# Edit notebook: a 70-residue minibinder for a fungal lectin-domain protein

The target is a Ricin B lectin domain-containing protein from Aspergillus.

Target sequence: MAAPLNDFNGPGLYLIQVQHSKKYLDLDDSKKANHTKVQQWGSRKHHEDQKWVVAAAGRDEYLILADKAGTYLTAPEKDREPATGNLTSPTDKHVRWKFVYAEDGAYFIHSVAHPNSVLDVKGISQEDGAPVLVFPLNKQKNQQWKLVPTK

Starting binder sequence: MIEEQLAAAKRAFPDLSEAESRHLAGILLVAEERGVSALEAAEDLGPLEHAERSPFGRVIKRAVEKWDER

The two are predicted to dock like this:
């Protein structure tokens, strides 16, 4: 059998690094408000705003919580739109994710709400602040993420 | 609705981190909606063995167990 589904060393605290730019999944200023922008951003001091708790949610699904804000990484209602941070029910499909091995130690991060779509840095941007979308899988490097354990 | 559970979690366990409090609040919401214990709701969200693989999961399990003892 190919590499195990979701084998990234399991639940834990991670930086989530996109492979085209080597930047990190970042919650804008760790704001707790619903609909807070999720973006790529280069390394911040102490990776503030860039640490994510990955917690098992059953059915090979995971919740991804901003460590500081405590909100969930949330897929948009419509495909091809930005992910955001929100406080909502952990049973909501929009806060549930699956990790599927891509290559070179990286994973696609599939939306349960949009099963054919994954986290994607808009436009393959190299810029800080570029939004992270939920966008149809195309396997390019801007859809491939390494989960880097932190302490 | 989840705000009530969040307030209750923070009142019961004031030393939890923000992420811990909010995840516990989600578990408590599921427990209330389904009429089950917090432990049963947590198991519904994933095997507790997997939750125990990290400090976060261990804290949540302990909080859930203490909640059910109340």
């Amino acid at each position: 059998m190919a590499a195990p589904l979701n084998d990234f060393n399991g639940p834990g605290l991670y930086l989530i690094q996109v492979q085209h730019s080597k930047k990190y999944l970042d919650l804008d200023d760790s704001k707790k408000a619903n609909h807070t922008k999720v973006q790529q951003w280069g390394s911040r001091k102490h990776h503030e705003d860039q640490k994510w708790v990955v917690a098992a949610a059953g059915r090979d699904e995971y919740l991804i919580l901003a460590d500081k804000a405590g909100t969930y990484l949330t897929a948009p209602e419509k495909d091809r739109e930005p992910a955001t941070g929100n406080l909502t029910s952990p049973t909501d499909k929009h806060v549930r994710w699956k990790f599927v091995y891509a290559e070179d130690g990286a994973y696609f991060i599939h939306s349960v709400a949009h099963p054919n779509s994954v986290l994607d840095v808009k436009g393959i941007s190299q810029e800080d602040g570029a939004p992270v979308l939920v966008f149809p899988l195309n396997k390019q490097k801007n859809q491939q993420w390494k989960l880097v354990p932190t302490k | 609705m989840i705000e009530e559970q969040l307030a209750a979690a923070k009142r019961a366990f004031p030393d939890l981190s923000e992420a811990e409090s909010r995840h516990l609040a989600g578990i408590l919401l599921v427990a209330e909606e389904r009429g089950v214990s917090a432990l049963e709701a947590a198991e519904d969200l994933g095997p507790l063995e997997h939750a125990e693989r990290s400090p976060f999961g261990r804290v949540i399990k302990r909080a859930v167990e203490k909640w059910d003892e109340r």

Every structure and every outcome below was computed, not measured, and the predicted effects on binding may be mistaken.

## Step 1: V30A

The first template was the starting design itself. The edit replaced Val30, on the binder's second helix, with alanine. Val30 sat at the fringe of the interface, in slight contact with the target's Pro90 and Thr91.

The edit was predicted to be neutral, so the template stayed as it was. Ala30 kept only a light touch on Thr91. Elsewhere, the binder's Arg22 now lay against the target's Lys32, and the binder's Ser54 against Pro11. A likely reason for the flat result is that Val30 had little contact to lose when its side chain was shortened.

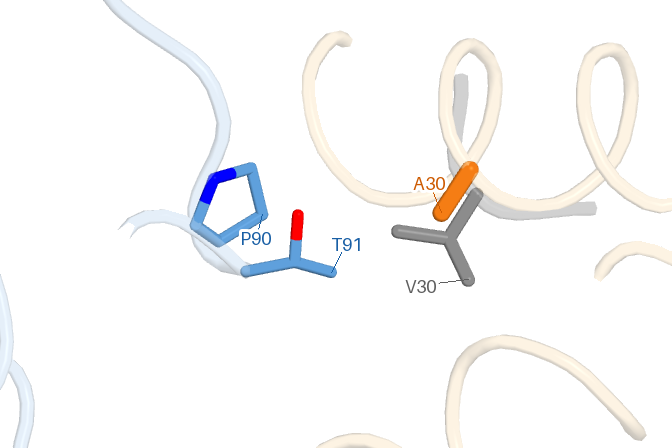
Close-up of V30A, with the old side chain in gray, the new one in orange and the target's Pro90 and Thr91 in blue. Each close-up shows one of several predicted models, with close polar atoms joined by dashes; a bond that most other predictions lack is treated as absent in the text.

## Step 2: P47M

This edit put methionine in place of Pro47, in the loop after the binder's third helix. Pro47 had no lasting contact with the target, although its neighbor Leu45 rested on the target's Pro90 and formed backbone-to-backbone hydrogen bonds with Ala57 and Gly58.

The edit was strongly favored by the calculation, and P47M was carried forward as the new template. Met47 now rested on Pro90. Leu45 moved onto Thr91 and gave up its two backbone hydrogen bonds, while Arg22 gained contact with Lys32. The gain probably came from the long, flexible, nonpolar side chain, which covered target surface that proline had left alone. That would have to outweigh the lost hydrogen bonds.

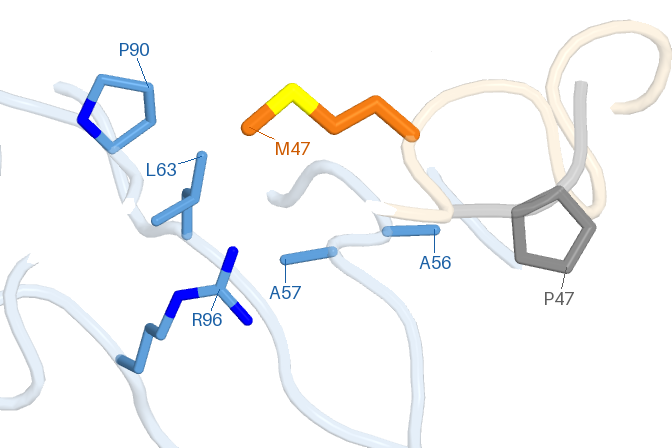
Close-up of P47M, with the old binder laid onto the new pose and the target's Ala56, Ala57, Leu63, Pro90 and Arg96 drawn.

## Step 3: E18Y + L45S

Two edits were made together. Glu18, on the second helix, lay across the target's Lys32, Lys68 and Ala69 and formed a salt bridge with Lys32. Leu45, on the third helix, lay against Thr91. Tyrosine replaced the first and serine the second.

The pair was expected to be a much weaker binder, and the template did not change. Tyr18 still covered Lys32 and Ala69, but it had no charge with which to keep the salt bridge. Ser45 made a backbone-to-backbone hydrogen bond with Gly58 in place of leucine's contact with Thr91. Arg22 also lost its side-chain hydrogen bond to the backbone of Ala69 and its contact with Lys32. Losing a negative charge beside a lysine and losing a nonpolar side chain could each have hurt, and this step cannot separate them.

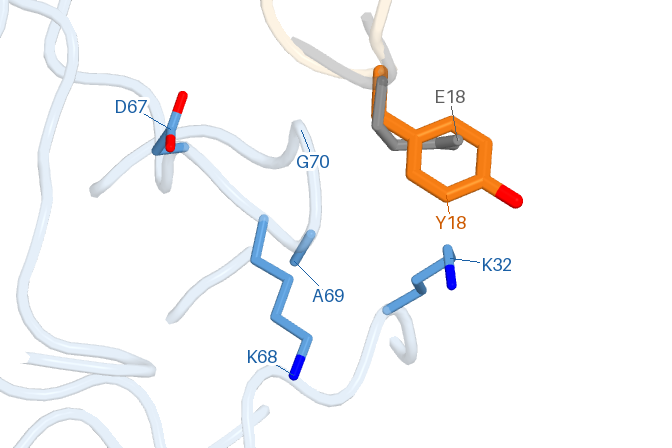
Close-up of E18Y, with the target's Lys32, Asp67, Lys68, Ala69 and Gly70 drawn.

## Step 4: R53A

Arg53 sits in the loop leading into the binder's fourth helix. In the template it only grazed the target's Asn9, Gly10 and Pro11. The edit cut it back to alanine.

The calculation saw essentially no difference, and the template was kept. Ala53 had no lasting contact of its own. Leu45 regained a backbone-to-backbone hydrogen bond with Gly58 but left Thr91. As Arg53 had touched the target so lightly, its long charged side chain was probably contributing little.

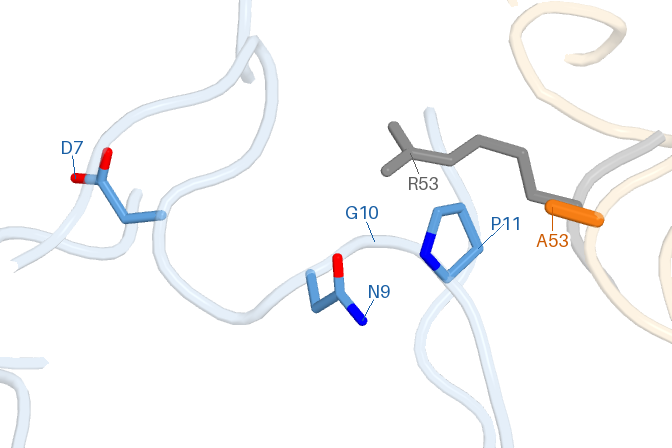
Close-up of R53A, with the target's Asp7, Asn9, Gly10 and Pro11 drawn.

## Step 5: E49K

Glu49 lies in the same loop as Met47 and was in faint contact with the target's Ala56 and Gly58. The edit exchanged it for lysine, turning a negative charge into a positive one.

This edit was predicted to be strongly deleterious and was not carried forward. Lys49 made only a faint contact with Pro11. On the second helix, Arg22 lost both its hydrogen bond to the backbone of Ala69 and its contact with Lys32, and His23 came away from Leu65. The charge reversal is a reasonable suspect, but the contacts do not show how a change at such a lightly touching residue would cost so much.

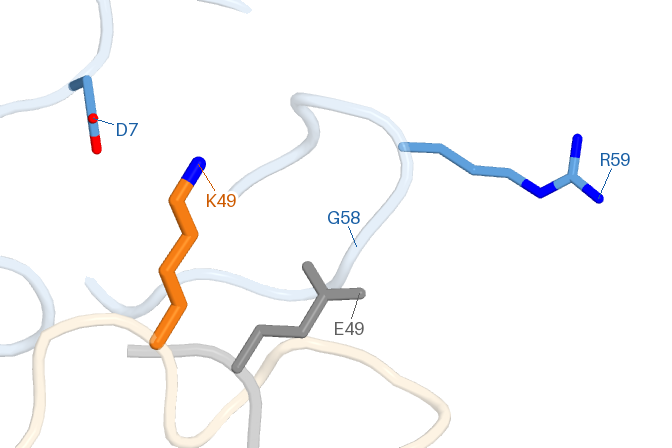
Close-up of E49K, with the target's Asp7, Gly58 and Arg59 drawn.

## Step 6: I2V + H23A

Both edits made a side chain smaller. Ile2, on the first helix, rested on the target's Leu87 and Thr88, and valine took its place. His23, on the second helix, lay against Leu65 and formed a hydrogen bond with Tyr72, and alanine took its place.

Together they were expected to give a much stronger binder, and both were kept in the new template. Val2 held on to Leu87, while Ala23 only brushed Leu65 and Tyr72. Other residues shifted: Ala19 moved from Asp67 to Leu65, Arg22 reached Thr71, and Leu45 settled on Pro90. Lys10 was no longer close to the like-charged Lys32, though Leu29 lost its contact with Ser89. Smaller side chains may have let the helices settle more closely, but the share owed to each edit is unknown.

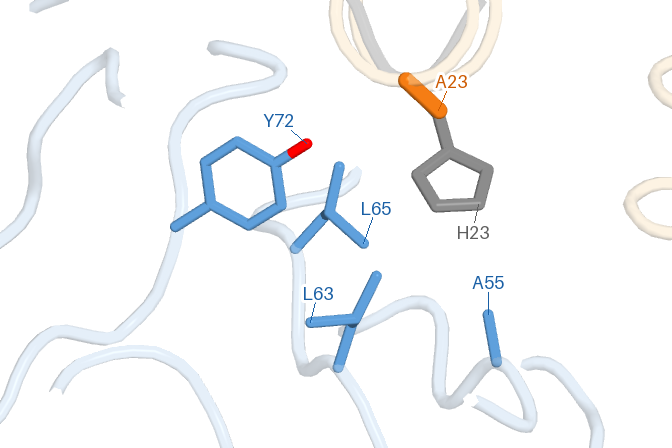
Close-up of H23A, with the target's Ala55, Leu63, Leu65 and Tyr72 drawn.

## Step 7: A19L + F56Y

Ala19, on the second helix, lay against the target's Leu65. Phe56, on the fourth helix, lay against Val53 and Ala55. The edits enlarged the first to leucine and added a hydroxyl group to the second, making it tyrosine.

The calculation strongly disfavored the pair, and the template was retained. The model could not place this variant on the target with confidence, so there are no new contacts to compare. Extra bulk at position 19 or extra polarity at position 56 might be responsible, and this step alone cannot say which.

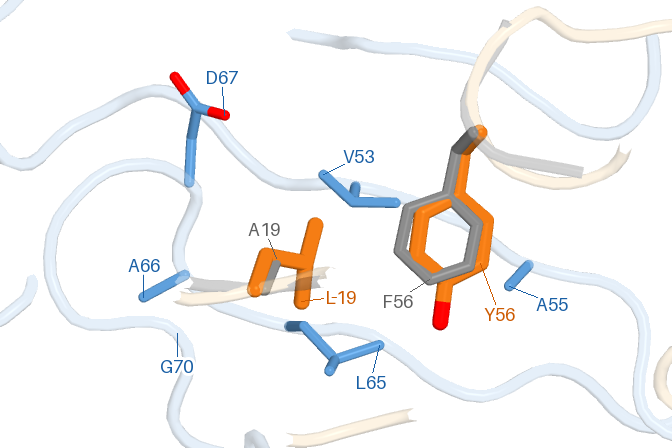
Close-up of A19L and F56Y, with the variant laid onto the earlier design's pose and the target's Val53, Ala55, Leu65, Ala66, Asp67 and Gly70 drawn.

## Step 8: M1S + S54D

Met1, at the start of the chain, had no lasting contact with the target. Ser54, in the loop before the fourth helix, lay against Pro11. Serine replaced the first and aspartate the second.

The pair was predicted to be beneficial, by a plain margin, and both edits entered the template. Ser1 still had no lasting contact, and Asp54 still lay against Pro11. Meanwhile, Leu45 lost its contact with Thr91 and its backbone hydrogen bond to Arg96, and Gly46 lost a backbone-to-backbone hydrogen bond with Gly58. The contacts therefore do not explain the gain, and neither edit can be singled out for it.

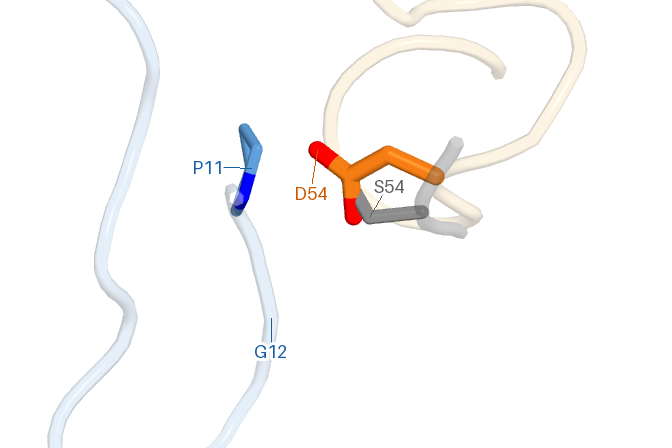
Close-up of S54D, with the target's Pro11 and Gly12 drawn.

## Step 9: F56Y

Here the tyrosine edit at position 56 was made alone. In the template, Phe56 rested on the target's Val53 and Ala55, both nonpolar.

The variant was expected to be a far weaker binder, and phenylalanine stayed. Once more, no trustworthy placement on the target emerged. The likely problem is the added hydroxyl group, which is polar and would sit among nonpolar neighbors. This result also means that F56Y could account for the failure in step 7, leaving the effect of A19L unsettled.

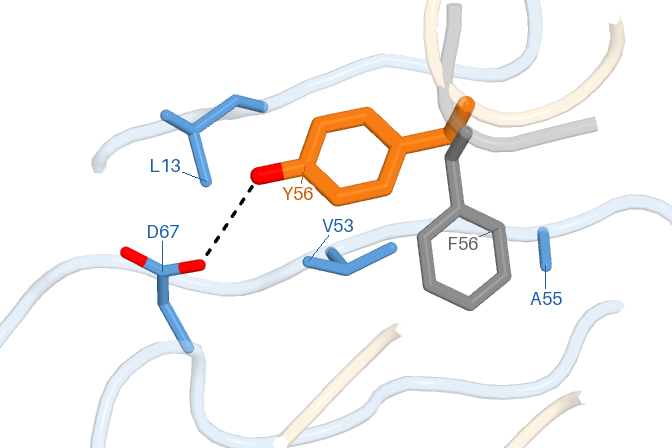
Close-up of F56Y, with the target's Leu13, Val53, Ala55 and Asp67 drawn.

## Step 10: R22Q + I27F

Arg22, on the second helix, lay along the target's Gly70, Thr71 and Leu87, and its side chain formed a hydrogen bond to the backbone of Ala69. Ile27, farther along the same helix, had slight contact with Pro90. Glutamine replaced the arginine and phenylalanine the isoleucine.

The pair was predicted to be deleterious by a wide margin, and the template was left alone. The variant had no reliable bound position. Glutamine is shorter than arginine and uncharged, so it may not replace the same set of contacts, but the larger ring at position 27 could be at fault instead.

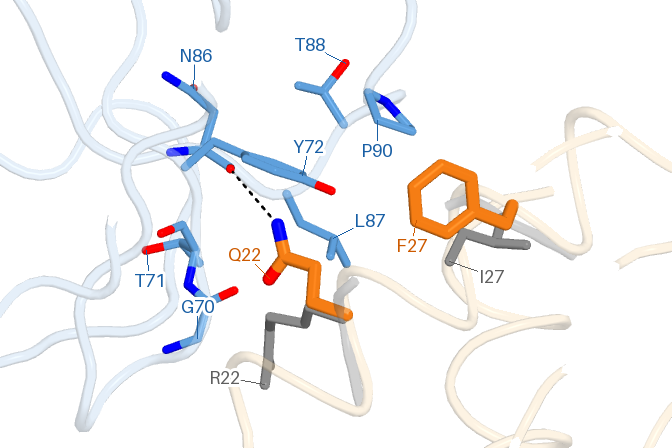
Close-up of R22Q and I27F, with the target's Gly70, Thr71, Tyr72, Asn86, Leu87, Thr88 and Pro90 drawn.

## Step 11: G46N

Gly46 opens the loop after the third helix and passed lightly by the target's Ala56, Ala57 and Gly58. The edit gave it an asparagine side chain.

The calculation disfavored the change, and glycine was kept. Asn46 did gain firmer contact with Gly58, but the neighboring Leu45 lost its hold on Pro90. A side chain probably takes up room here that glycine leaves free.

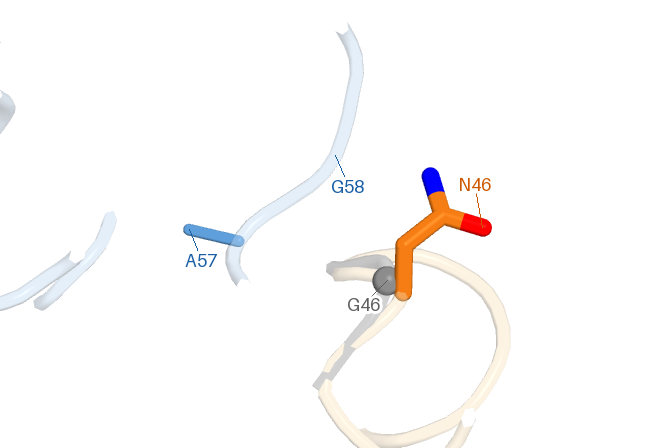
Close-up of G46N, with the target's Ala57 and Gly58 drawn.

## Step 12: G46W

The same glycine, still lightly touching Ala56, Ala57 and Gly58, was next exchanged for tryptophan, the largest of the standard side chains.

It was expected to be a much weaker binder, and the template held. The model found no dependable pose for it. Alongside the smaller loss with asparagine, this fits the idea that space is tight at position 46.

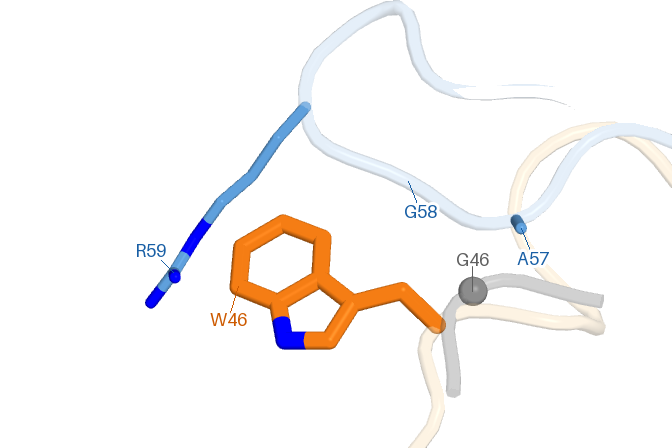
Close-up of G46W, with the target's Ala57, Gly58 and Arg59 drawn.

## Step 13: L45A + E49M

Leu45 rested on the target's Pro90, while Glu49 lightly touched Ala56, Gly58 and Arg59. The edits shortened the leucine to alanine and replaced the glutamate with uncharged methionine.

This combination was strongly disfavored by the calculation and was set aside. Its position on the target could not be modelled with confidence. Alanine offers less nonpolar surface to Pro90, and methionine removes a negative charge near Arg59. Either loss might matter, and the two were not tested apart.

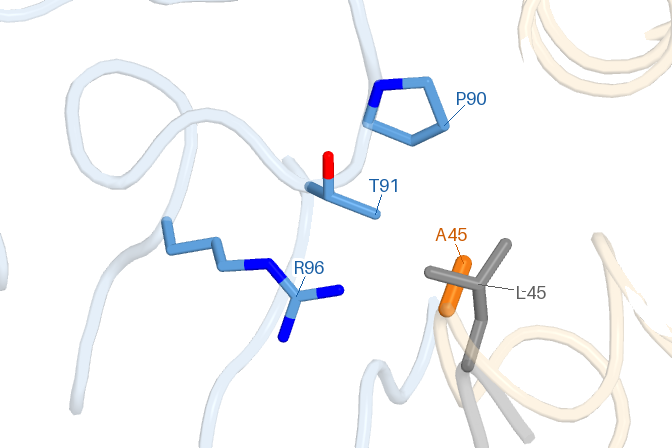
Close-up of L45A, with the target's Pro90, Thr91 and Arg96 drawn.

## Step 14: F56I

Position 56 was edited again, this time to isoleucine, which is nonpolar but not aromatic. The Phe56 it replaced lay against Val53 and Ala55.

The edit was predicted to be severely deleterious, and phenylalanine remained in the template. Ile56 kept its contact with Val53 but lost Ala55. Arg53 gained a side-chain hydrogen bond to the backbone of Asn9, and Pro55 came to rest on Gly12, yet neither made up the difference. Isoleucine probably lacks the reach and flat ring needed to cover both target residues.

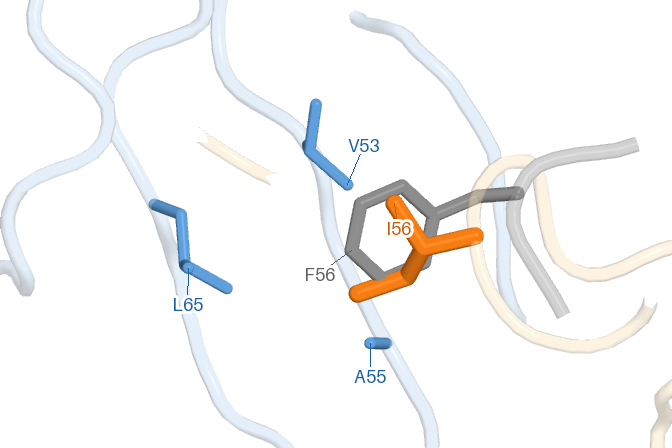
Close-up of F56I, with the target's Val53, Ala55 and Leu65 drawn.

## Step 15: V2A + L45F

Val2, on the first helix, lay against the target's Leu87 and Thr88, and Leu45 against Pro90. Alanine replaced the valine and phenylalanine the leucine.

The pair was expected to bind far more weakly, and neither edit was adopted. No convincing bound pose was found. Position 2 may have lost too much nonpolar surface, or position 45 may have had no room for a ring. The joint test leaves both open.

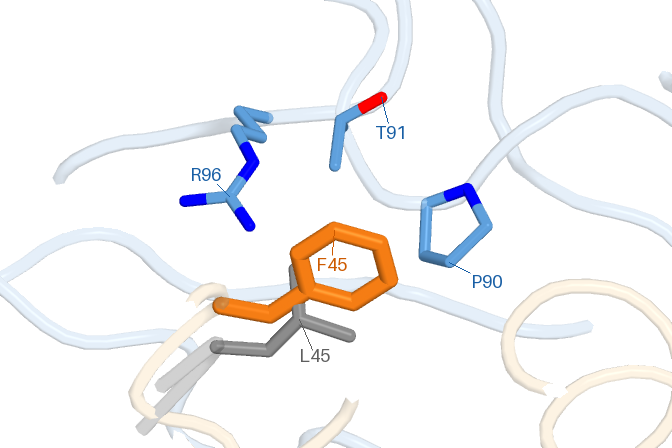
Close-up of L45F, with the target's Pro90, Thr91 and Arg96 drawn.

## Step 16: E18R + A23K

Glu18 lay over the target's Lys32, Lys68 and Ala69, and Ala23 lightly touched Leu65 and Tyr72. Both received long, positively charged side chains, arginine at 18 and lysine at 23.

The calculation came out heavily against the pair, and the template was unchanged. The variant could not be placed reliably. Arginine at position 18 would bring a positive charge toward two target lysines, a likely source of repulsion, although lysine at position 23 may have contributed too.

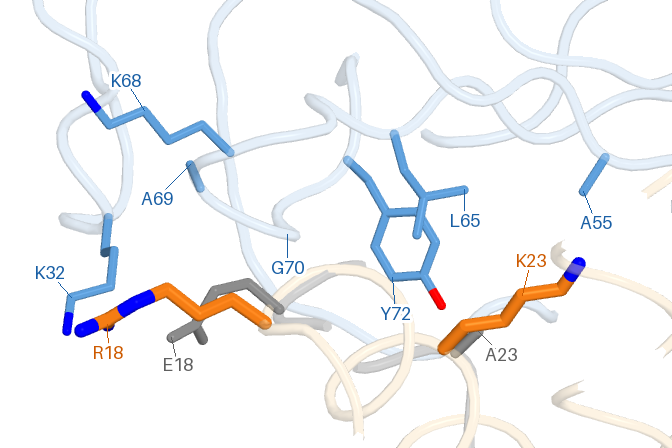
Close-up of E18R and A23K, with the target's Lys32, Ala55, Leu65, Lys68, Ala69, Gly70 and Tyr72 drawn.

## Step 17: M47I + H50E

By this point Met47 lay against the target's Leu63, and His50, in the same loop, against Pro11. Isoleucine replaced the methionine and glutamate the histidine.

The pair was predicted to be deleterious, though less drastically than many others, and the template stood. Ile47 made only weak contact with Ala56 and Leu63, while Glu50 still lay against Pro11. The shorter, branched side chain at 47 is the likelier cause, but H50E was not tested alone.

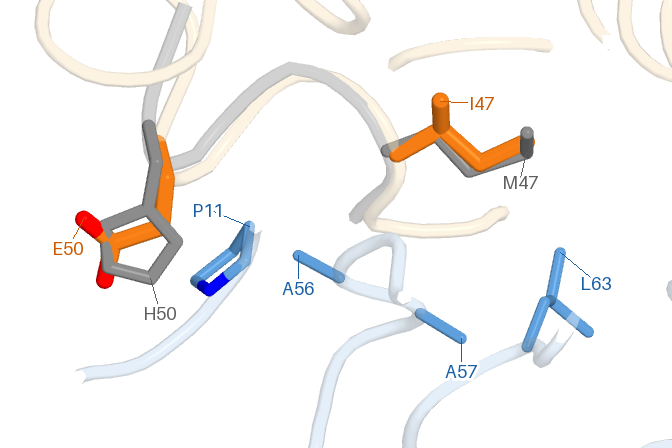
Close-up of M47I and H50E, with the target's Pro11, Ala56, Ala57 and Leu63 drawn.

## The best design

The best design was the template from step 8, carrying M1S, I2V, H23A, P47M and S54D. It was expected to be a much stronger binder than the starting design.

Final binder sequence: SVEEQLAAAKRAFPDLSEAESRALAGILLVAEERGVSALEAAEDLGMLEHAERDPFGRVIKRAVEKWDER

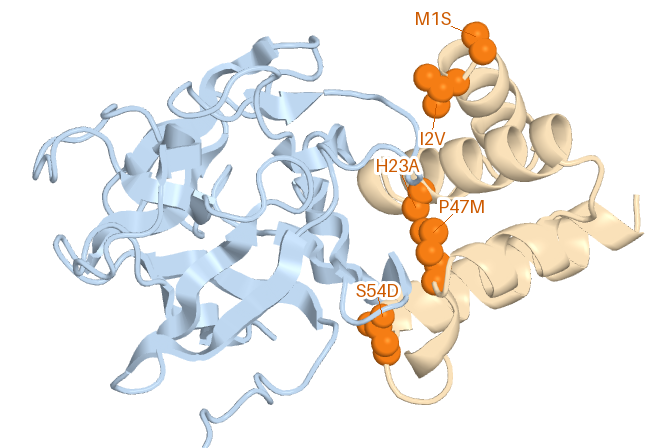
The whole final complex, with the target in pale blue, the binder in pale orange and the side chains that differ from the start shown as orange spheres.

## What this target wants from a binder

The clearest lesson is at position 56. The predictions favor phenylalanine against the target's Val53 and Ala55: tyrosine and isoleucine each failed alone, so the side chain should be both aromatic and free of a hydroxyl group.

Position 47 favors a long, flexible, nonpolar side chain. Methionine beat proline by itself, while the setback with isoleucine came alongside another edit. Position 46 favors glycine, since both larger residues lost ground.

On the second helix, the predictions are consistent with a negative charge at 18, facing Lys32 and Lys68, and with arginine at 22, reaching the backbone of Ala69 and the surface around Gly70, Thr71 and Leu87. Small alanines at 19 and 23 also suit the model. All of this rests on paired edits, so it is less certain.

The same caution applies to leucine at 45, against Pro90, and valine at 2, against Leu87 and Thr88. Both appear to want nonpolar side chains of middling size. At 49, reversing the negative charge was costly on its own, for reasons the contacts leave unclear. Positions 30 and 53 tolerated alanine and look like freer sites.

Overall, the predictions favor fitted nonpolar contacts and a negative charge near the lysines. They advise against bulk at 46, polarity at 56 and added positive charge at 49, and probably at 18.